Mutating an antibody Fv against the PUA domain of Streptococcus suis glutamate 5-kinase

Target sequence: DAAVEVDAGAVDAMLHQGRSLLATGVKALEGDFEVGQVVEVYSQADHRLIGKGRVKLSSKDLQDQLANGRAEGVLIHRN

Starting Fv: VH: QVQLQESGAEVMKPGASVKISCKATGYKFTAGSMEWVKQRPGHGLEWIGEIFPDDGATYYNEKFKGKATFTADTSSNTAYMQLSSLTSEDSAVYYCARFVVRNVYWGQGTTLTVSS VL: DIELTQSPATLSVTPGDSVSLSCRASQSVDKYLHWYQQKSHESPRLLIKYATSRSSGIPSRFSGSGSGTDFTLSINSVETEDFGMYFCQQINNRPFTFGGGTKLEIK

Structure prediction before any mutation:
Amino acid sequence: DAAVEVDAGAVDAMLHQGRSLLATGVKALEGDFEVGQVVEVYSQADHRLIGKGRVKLSSKDLQDQLANGRAEGVLIHRN
Amino acid sequence: QVQLQESGAEVMKPGASVKISCKATGYKFTAGSMEWVKQRPGHGLEWIGEIFPDDGATYYNEKFKGKATFTADTSSNTAYMQLSSLTSEDSAVYYCARFVVRNVYWGQGTTLTVSS
Amino acid sequence: DIELTQSPATLSVTPGDSVSLSCRASQSVDKYLHWYQQKSHESPRLLIKYATSRSSGIPSRFSGSGSGTDFTLSINSVETEDFGMYFCQQINNRPFTFGGGTKLEIK
Repeated sequence: DAAVEVDAGAVDAMLHQGRSLLATGVKALEGDFEVGQVVEVYSQADHRLIGKGRVKLSSKDLQDQLANGRAEGVLIHRN
Repeated sequence: QVQLQESGAEVMKPGASVKISCKATGYKFTAGSMEWVKQRPGHGLEWIGEIFPDDGATYYNEKFKGKATFTADTSSNTAYMQLSSLTSEDSAVYYCARFVVRNVYWGQGTTLTVSS
Repeated sequence: DIELTQSPATLSVTPGDSVSLSCRASQSVDKYLHWYQQKSHESPRLLIKYATSRSSGIPSRFSGSGSGTDFTLSINSVETEDFGMYFCQQINNRPFTFGGGTKLEIK
């Protein structure tokens, strides 16, 4: 029951440009997850499931990065 | 934990305007959307529209265009809905609801009574 | 606009009965359908999200099924606390419309 919600730029990058999901594109998250876990990715704008991906950060680390305004790097690689 | 506190009940005369507030706590206000829903006895639930506090984008049900106007104040974590040119048809309970990730959280409702 | 038709309008049952509530959409909403419970004088409460996923804290006697246009909320062994109104809402397309509701009442 782990998921992330991403902004429109992230949706476009993932769906239309084949790019990785960057941590800075995440607007909110739900549930606990560890590095390497597969989570669902939702679009903020229309609440749709846009995909699933293996995360490069734990939920705790991602939450800390977002709270401090220092989210960087890839969260879910494009492969 | 997410909580939505709406402003208190209002009694208004026809032709007036009213502004209902919805204060959010427990989550980042600019994450997700704030939805507005009308409930009248015998008419069920009607989706009025939504606002995205991060960029101020709004989407209205066509039935409520010109009637409802949404705003959000990120400094106070409060969303507002203004209803204009009130008629008896506007008497209802109005809910704010927050869609974030996979969840929906509801305010307690604001009762509006429009009578002459 | 996508119309949601809930049936039956009223369902009178005895505690312990099992029931199914129907929600039918005028066009496909895929899995983008939520179910809510609303008790008298209360706000709606999210029961089932995305057609089949039980919301946190919802008893296992509640389950959702369906996709596309036909959706079912099932309550196995109704308890006295379950009486009230049940609504479906689609979030596939704006406006995010609701069904007319099913009243679950004691026989």

The site combines target strands around Ala3, Glu5, Glu30 and Tyr42 with a loop running from Gln44 to Leu49. Numbering is sequential along each chain. All structures and outcomes here are computed, and none has been checked by experiment. Each round is compared with the reference, the best design up to that point.

The thing to know about light Tyr50→Arg in round 1 is that it is predicted to weaken binding greatly. Tyr50, in CDR-L2, rests against target Tyr42 and hydrogen-bonds to the backbone of target His47. The variant cannot be placed reliably, but a flexible cation is plausibly a poor substitute for that ring.

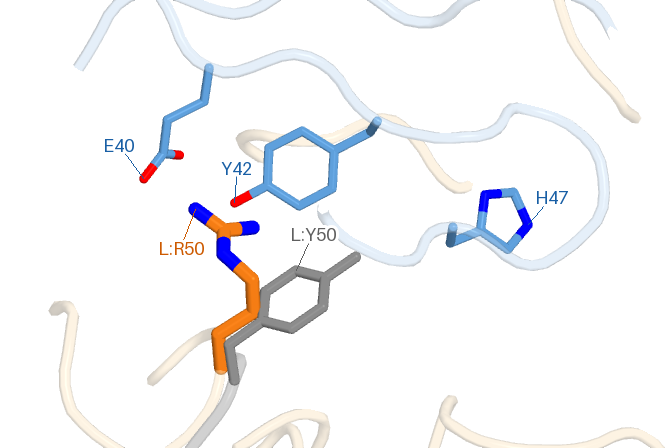
Light Tyr50→Arg near target Glu40, Tyr42 and His47, with the old side chain gray, the new one orange and the target blue. Throughout, dashed lines are the polar contacts of just the one model drawn; the text goes by what most predictions agree on, which may be fewer bonds.

In round 2, predicted binding under heavy Gly32→Ser + heavy Val101→Lys is severely impaired. The Gly32 backbone hydrogen-bonds to target Gln44. Val101, in CDR-H3, nestles among target Ala3, Glu5, Ala28, Leu29 and Glu30, with a backbone hydrogen bond to Glu5. Lysine may be too long and polar for that spot despite the nearby acids, though no dependable pose emerges and serine could also be responsible.

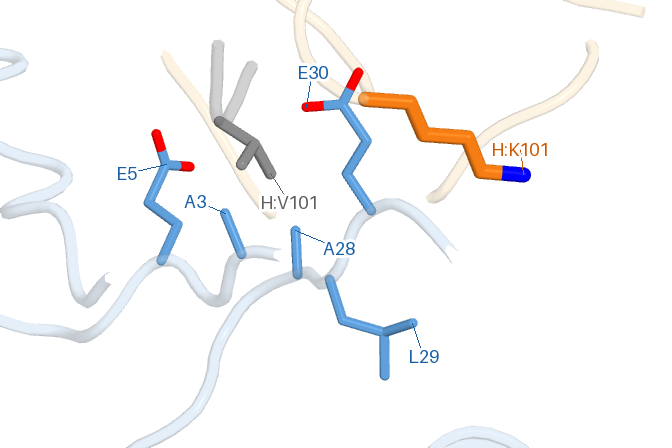
Heavy Val101→Lys, laid onto the earlier design's pose, among target Ala3, Glu5, Ala28, Leu29 and Glu30.

Binding-wise, round 3's heavy Val101→Met + light Tyr32→Val variant is predicted to be much worse. Light Tyr32 lies against target Arg48 and hydrogen-bonds to the backbone of target Leu49, a bond valine's side chain cannot make. Methionine is hydrophobic but longer than the valine it replaces. The pose is uncertain, and either mutation could explain the drop.

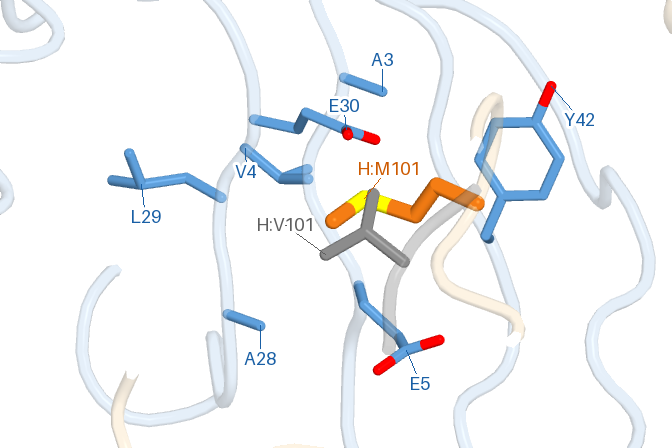
Heavy Val101→Met among target Ala3, Glu5, Ala28, Leu29, Glu30 and Tyr42.

With heavy Ala31→Asn + heavy Ala57→Val in round 4, the Fv likely ranks above the reference, and both mutations carry forward. Ala31, in CDR-H1, only grazes the target, whereas asparagine reaches target Lys27 and hydrogen-bonds to its backbone. Meanwhile heavy Asp54 loses its salt bridge to target Lys27 and its hydrogen bond to target Gln44. Position 57 has no consistent contact either way, so Asn31 offers the more visible explanation, though it is not tested alone.

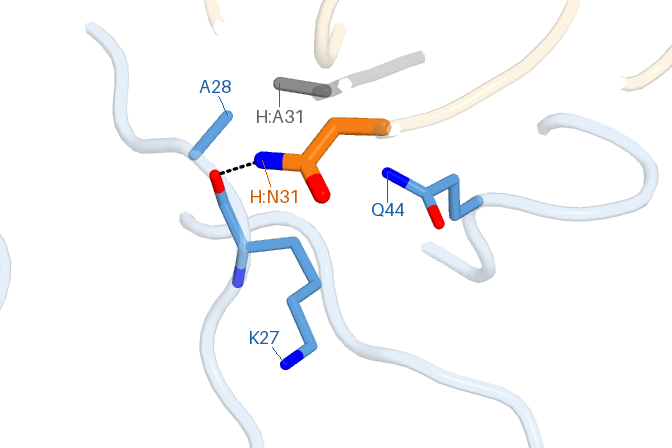
Heavy Ala31→Asn beside target Lys27, Ala28 and Gln44.

Round 5 brings heavy Arg102→Met + light Tyr32→Glu, and the modelled Fv binds far less readily. Arg102 forms salt bridges with target Asp1 and Glu40 and leans on target Ala3 and Tyr42. Methionine cannot pair with those acids, and glutamate removes the light Tyr32 ring, even if its charge looks suited to target Arg48. Without a trustworthy pose, both remain suspects.

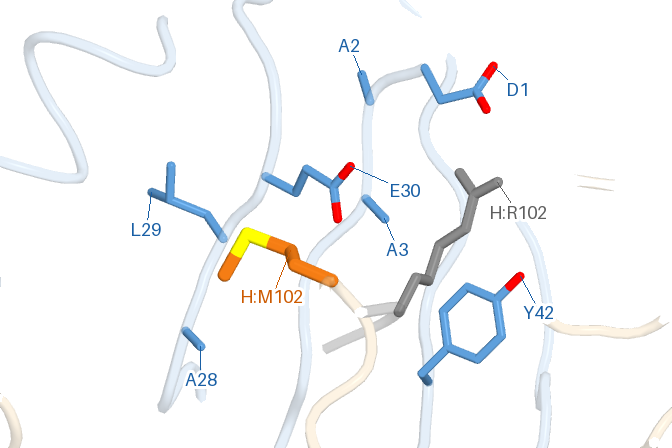
Heavy Arg102→Met near target Asp1, Ala3, Glu30 and Tyr42.

Round 6, heavy Asn31→His + light Phe96→Ser vs. the reference: much weaker in the prediction. Histidine keeps asparagine's contacts with target Lys27. Phe96, in CDR-L3, packs against target His47, and the small serine loses that contact, which makes it the likelier cause.

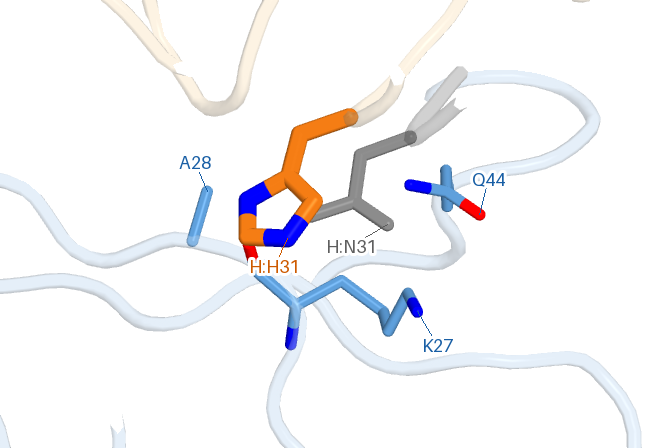
Heavy Asn31→His beside target Lys27, Ala28 and Gln44.

The thing to know about heavy Phe99→Met + heavy Val100→Leu in round 7 is that it sharply weakens the computed interaction. Met99 still contacts target His47, and position 100 remains at the fringe. However, neighboring heavy Val101 loses target Ala3, Ala28 and Leu29 while picking up Tyr42 and a backbone hydrogen bond to Glu30. I read that as CDR-H3 slipping out of a favorable seat.

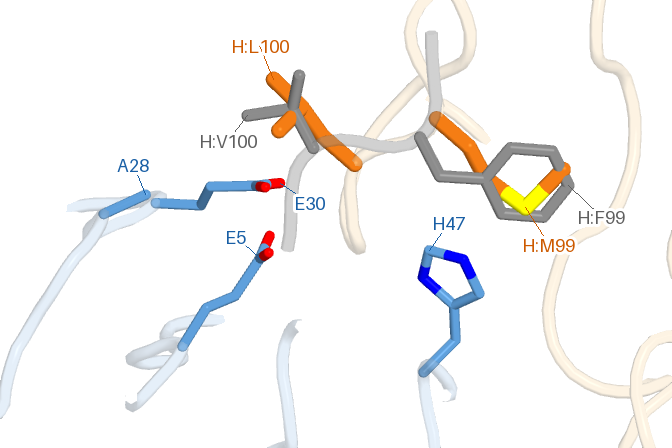
Heavy Phe99→Met + heavy Val100→Leu near target Glu5, Ala28, Glu30 and His47.

In round 8, expected binding under heavy Asn31→Tyr + heavy Val101→Ile is impaired. Tyrosine spreads over target Lys27, Ala28 and Leu66 but gives up the backbone hydrogen bond. Isoleucine keeps the bond to target Glu5 and trades Ala28 for Val4 and Tyr42, while heavy Arg102 comes off target Ala3. The extra bulk apparently does not repay those losses.

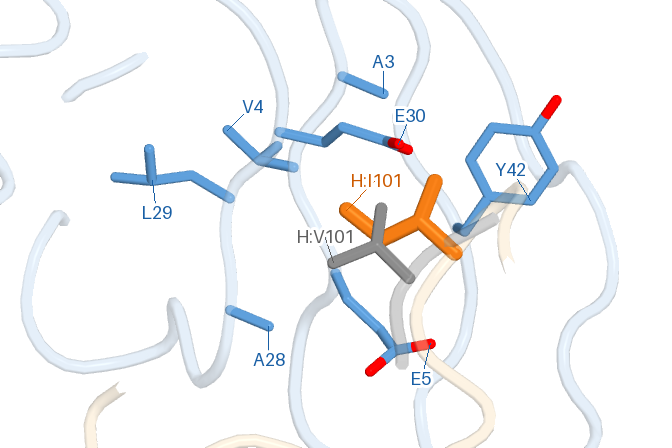
Heavy Val101→Ile among target Ala3, Val4, Glu5, Ala28, Leu29, Glu30 and Tyr42.

Binding-wise, round 9's heavy Val100→Ile variant is predicted to be improved, and it becomes the reference. Like valine, isoleucine only brushes the target, so the gain looks indirect: heavy Arg102 now packs against target Glu30, and light Ile91 against target His47. A slightly larger side chain that keeps valine's beta branch may help shape CDR-H3.

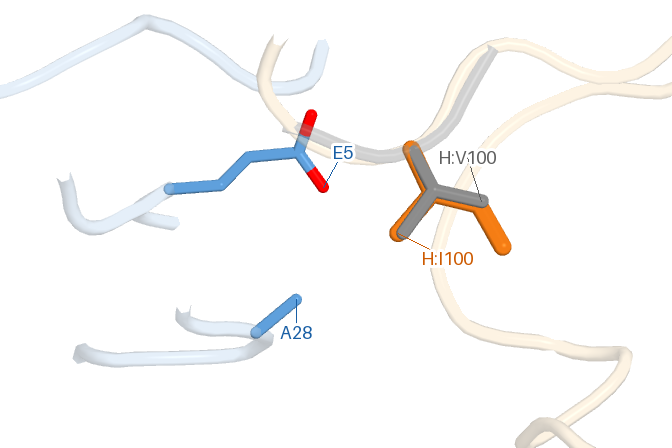
Heavy Val100→Ile near target Glu5 and Ala28.

With light Lys31→Ser + light Tyr32→Gln in round 10, the Fv likely ranks below the reference. Serine loses lysine's contact with target Leu49. Glutamine still touches target Arg48, but its hydrogen bond goes to the target backbone at His47 instead of Leu49. Light Asp30 gains a salt bridge to target Arg48, apparently too little to offset releasing Leu49 and losing several heavy-chain contacts, including heavy Arg102's salt bridge to target Asp1.

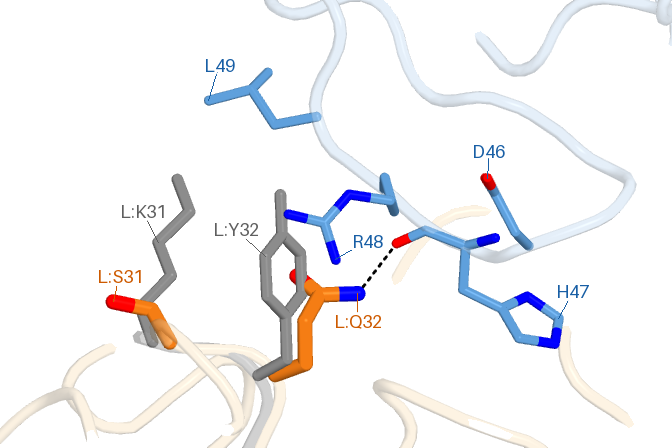
Light Lys31→Ser + light Tyr32→Gln along target Asp46, His47, Arg48 and Leu49.

Round 11 brings heavy Pro53→Phe + heavy Phe99→Gln, and the modelled Fv binds more readily, so both stay in the reference. Position 53 has no stable target contact before or after, and Gln99 packs against target His47 as phenylalanine does. The bigger change is in CDR-H1. Heavy Tyr27 now meets target Ala28 and hydrogen-bonds to the Leu29 backbone, and heavy Phe29 reaches target Leu66 on a helix. Heavy Asn31 releases target Lys27, and heavy Glu35 loses a hydrogen bond to target His47. The rearrangement may explain the gain, but I cannot assign it to either mutation.

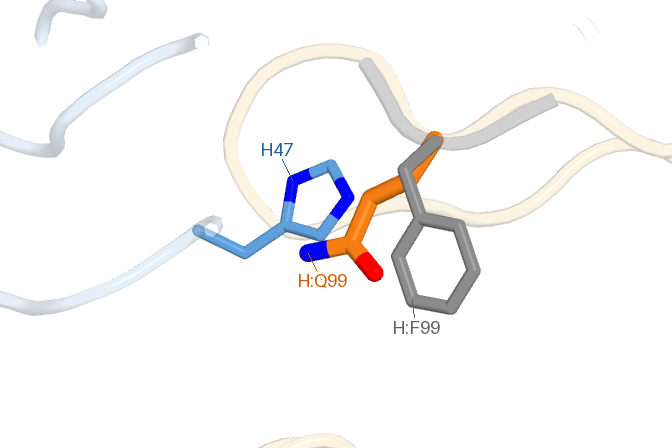
Heavy Phe99→Gln beside target His47.

Round 12, heavy Gln99→Met + heavy Ile100→Glu vs. the reference: far weaker in the prediction. Methionine keeps the contact with target His47, but Glu100 puts a negative charge next to target Glu30. Heavy Tyr27 and Thr30 also lose their hydrogen bonds to the target. Repulsion is a natural explanation, although Met99 is shared with round 7 and may contribute to both drops.

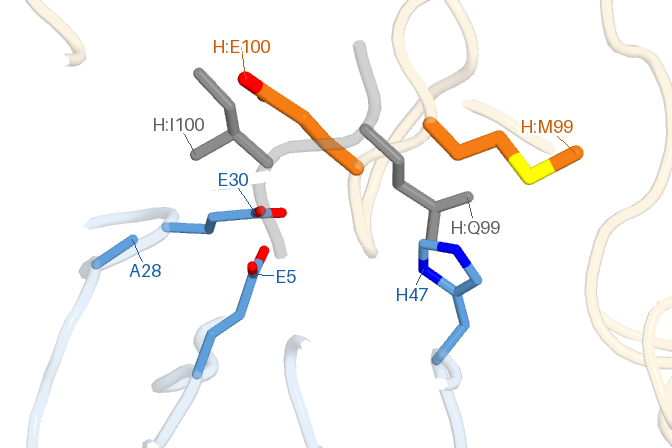
Heavy Gln99→Met + heavy Ile100→Glu near target Glu5, Ala28, Glu30 and His47.

The thing to know about heavy Phe29→Tyr in round 13 is that it leaves predicted binding about the same, so the reference stands. The ring stays on target Leu66 and adds a contact with Gln63. The hydroxyl seems tolerated without offering any real benefit.

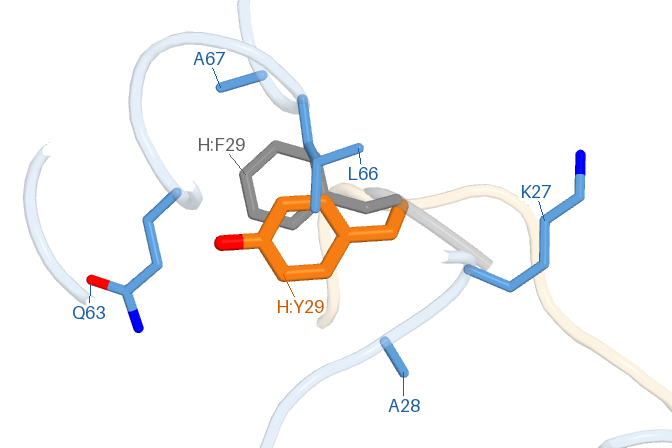
Heavy Phe29→Tyr near target Gln63, Leu66 and Ala67.

In round 14, computed binding under light Arg94→Asn is impaired. Arginine hydrogen-bonds to the backbone of target Ala45, which the shorter asparagine apparently cannot reach. Heavy Tyr27 and Phe29 also lose their target contacts, while heavy Asn31 picks up target Gln44, so this CDR-L3 bond may help orient the whole Fv.

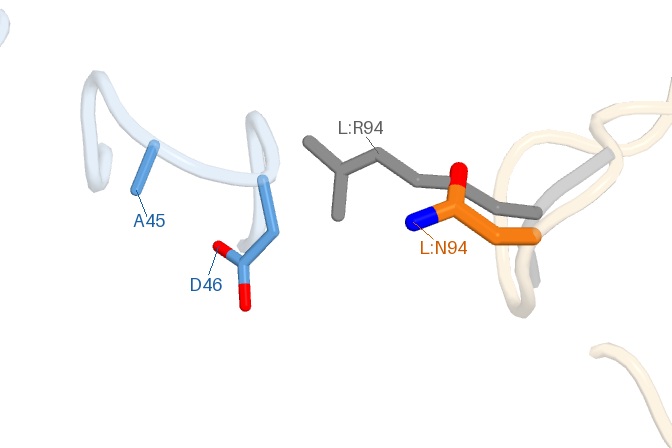
Light Arg94→Asn beside target Ala45 and Asp46.

Binding-wise, round 15's heavy Phe29→Leu + heavy Ile100→Met variant is predicted to be heavily impaired. Leucine loses the ring's contact with target Leu66, and heavy Tyr27 and Thr30 lose their hydrogen bonds to the target. Methionine presses on target Glu30, which isoleucine only skims. Either the missing ring or the missing beta branch could be unsettling the loops.

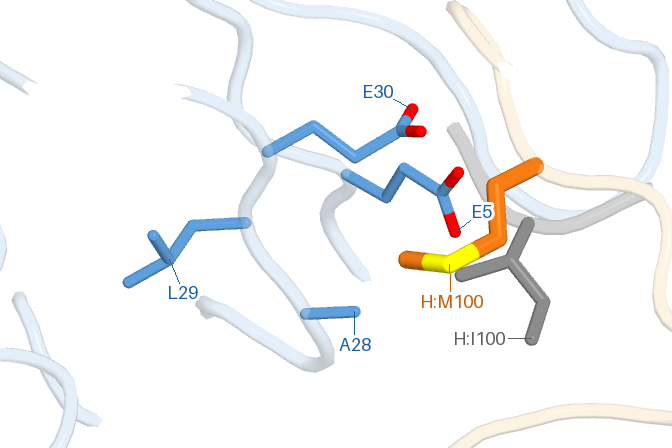
Heavy Ile100→Met near target Glu5, Ala28, Leu29 and Glu30.

The best design overall is the round 11 Fv, predicted to bind far better than the start and modelled with a confident interface. It carries heavy Ala31→Asn + Pro53→Phe + Ala57→Val + Phe99→Gln + Val100→Ile, with the light chain unchanged.

Final Fv: VH: QVQLQESGAEVMKPGASVKISCKATGYKFTNGSMEWVKQRPGHGLEWIGEIFFDDGVTYYNEKFKGKATFTADTSSNTAYMQLSSLTSEDSAVYYCARQIVRNVYWGQGTTLTVSS VL: DIELTQSPATLSVTPGDSVSLSCRASQSVDKYLHWYQQKSHESPRLLIKYATSRSSGIPSRFSGSGSGTDFTLSINSVETEDFGMYFCQQINNRPFTFGGGTKLEIK

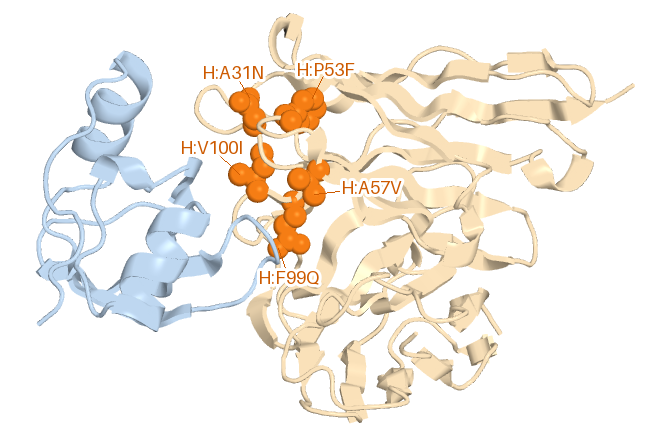
The final complex, with the target pale blue, the Fv pale orange and side chains that differ from the start as orange spheres.

On the target strands, the predictions favor a compact valine at heavy 101 and an arginine at heavy 102, which ends up pairing with target Glu30 and Glu40. Light Lys49 also pairs with target Glu30. Beta-branched isoleucine at heavy 100 is the only gain isolated to a single mutation. Heavy Gln99 is compatible with target His47, and CDR-H1 does well with Tyr27 at target Ala28 and Leu29, Thr30 at target Gln44, and either Phe or Tyr at heavy 29 against target Leu66.

Along the target loop, the predictions favor keeping light Tyr32, Tyr50 and Arg94, which all hydrogen-bond to the target backbone, together with light Phe96, seen against target His47 in earlier rounds. The clearest things to avoid are arginine at light 50 and asparagine at light 94. Judging from paired mutations only, the predictions also disfavor larger side chains at heavy 101, methionine at heavy 99 or 102, an acid beside target Glu30, and losing the rings at heavy 29, light 32 or light 96.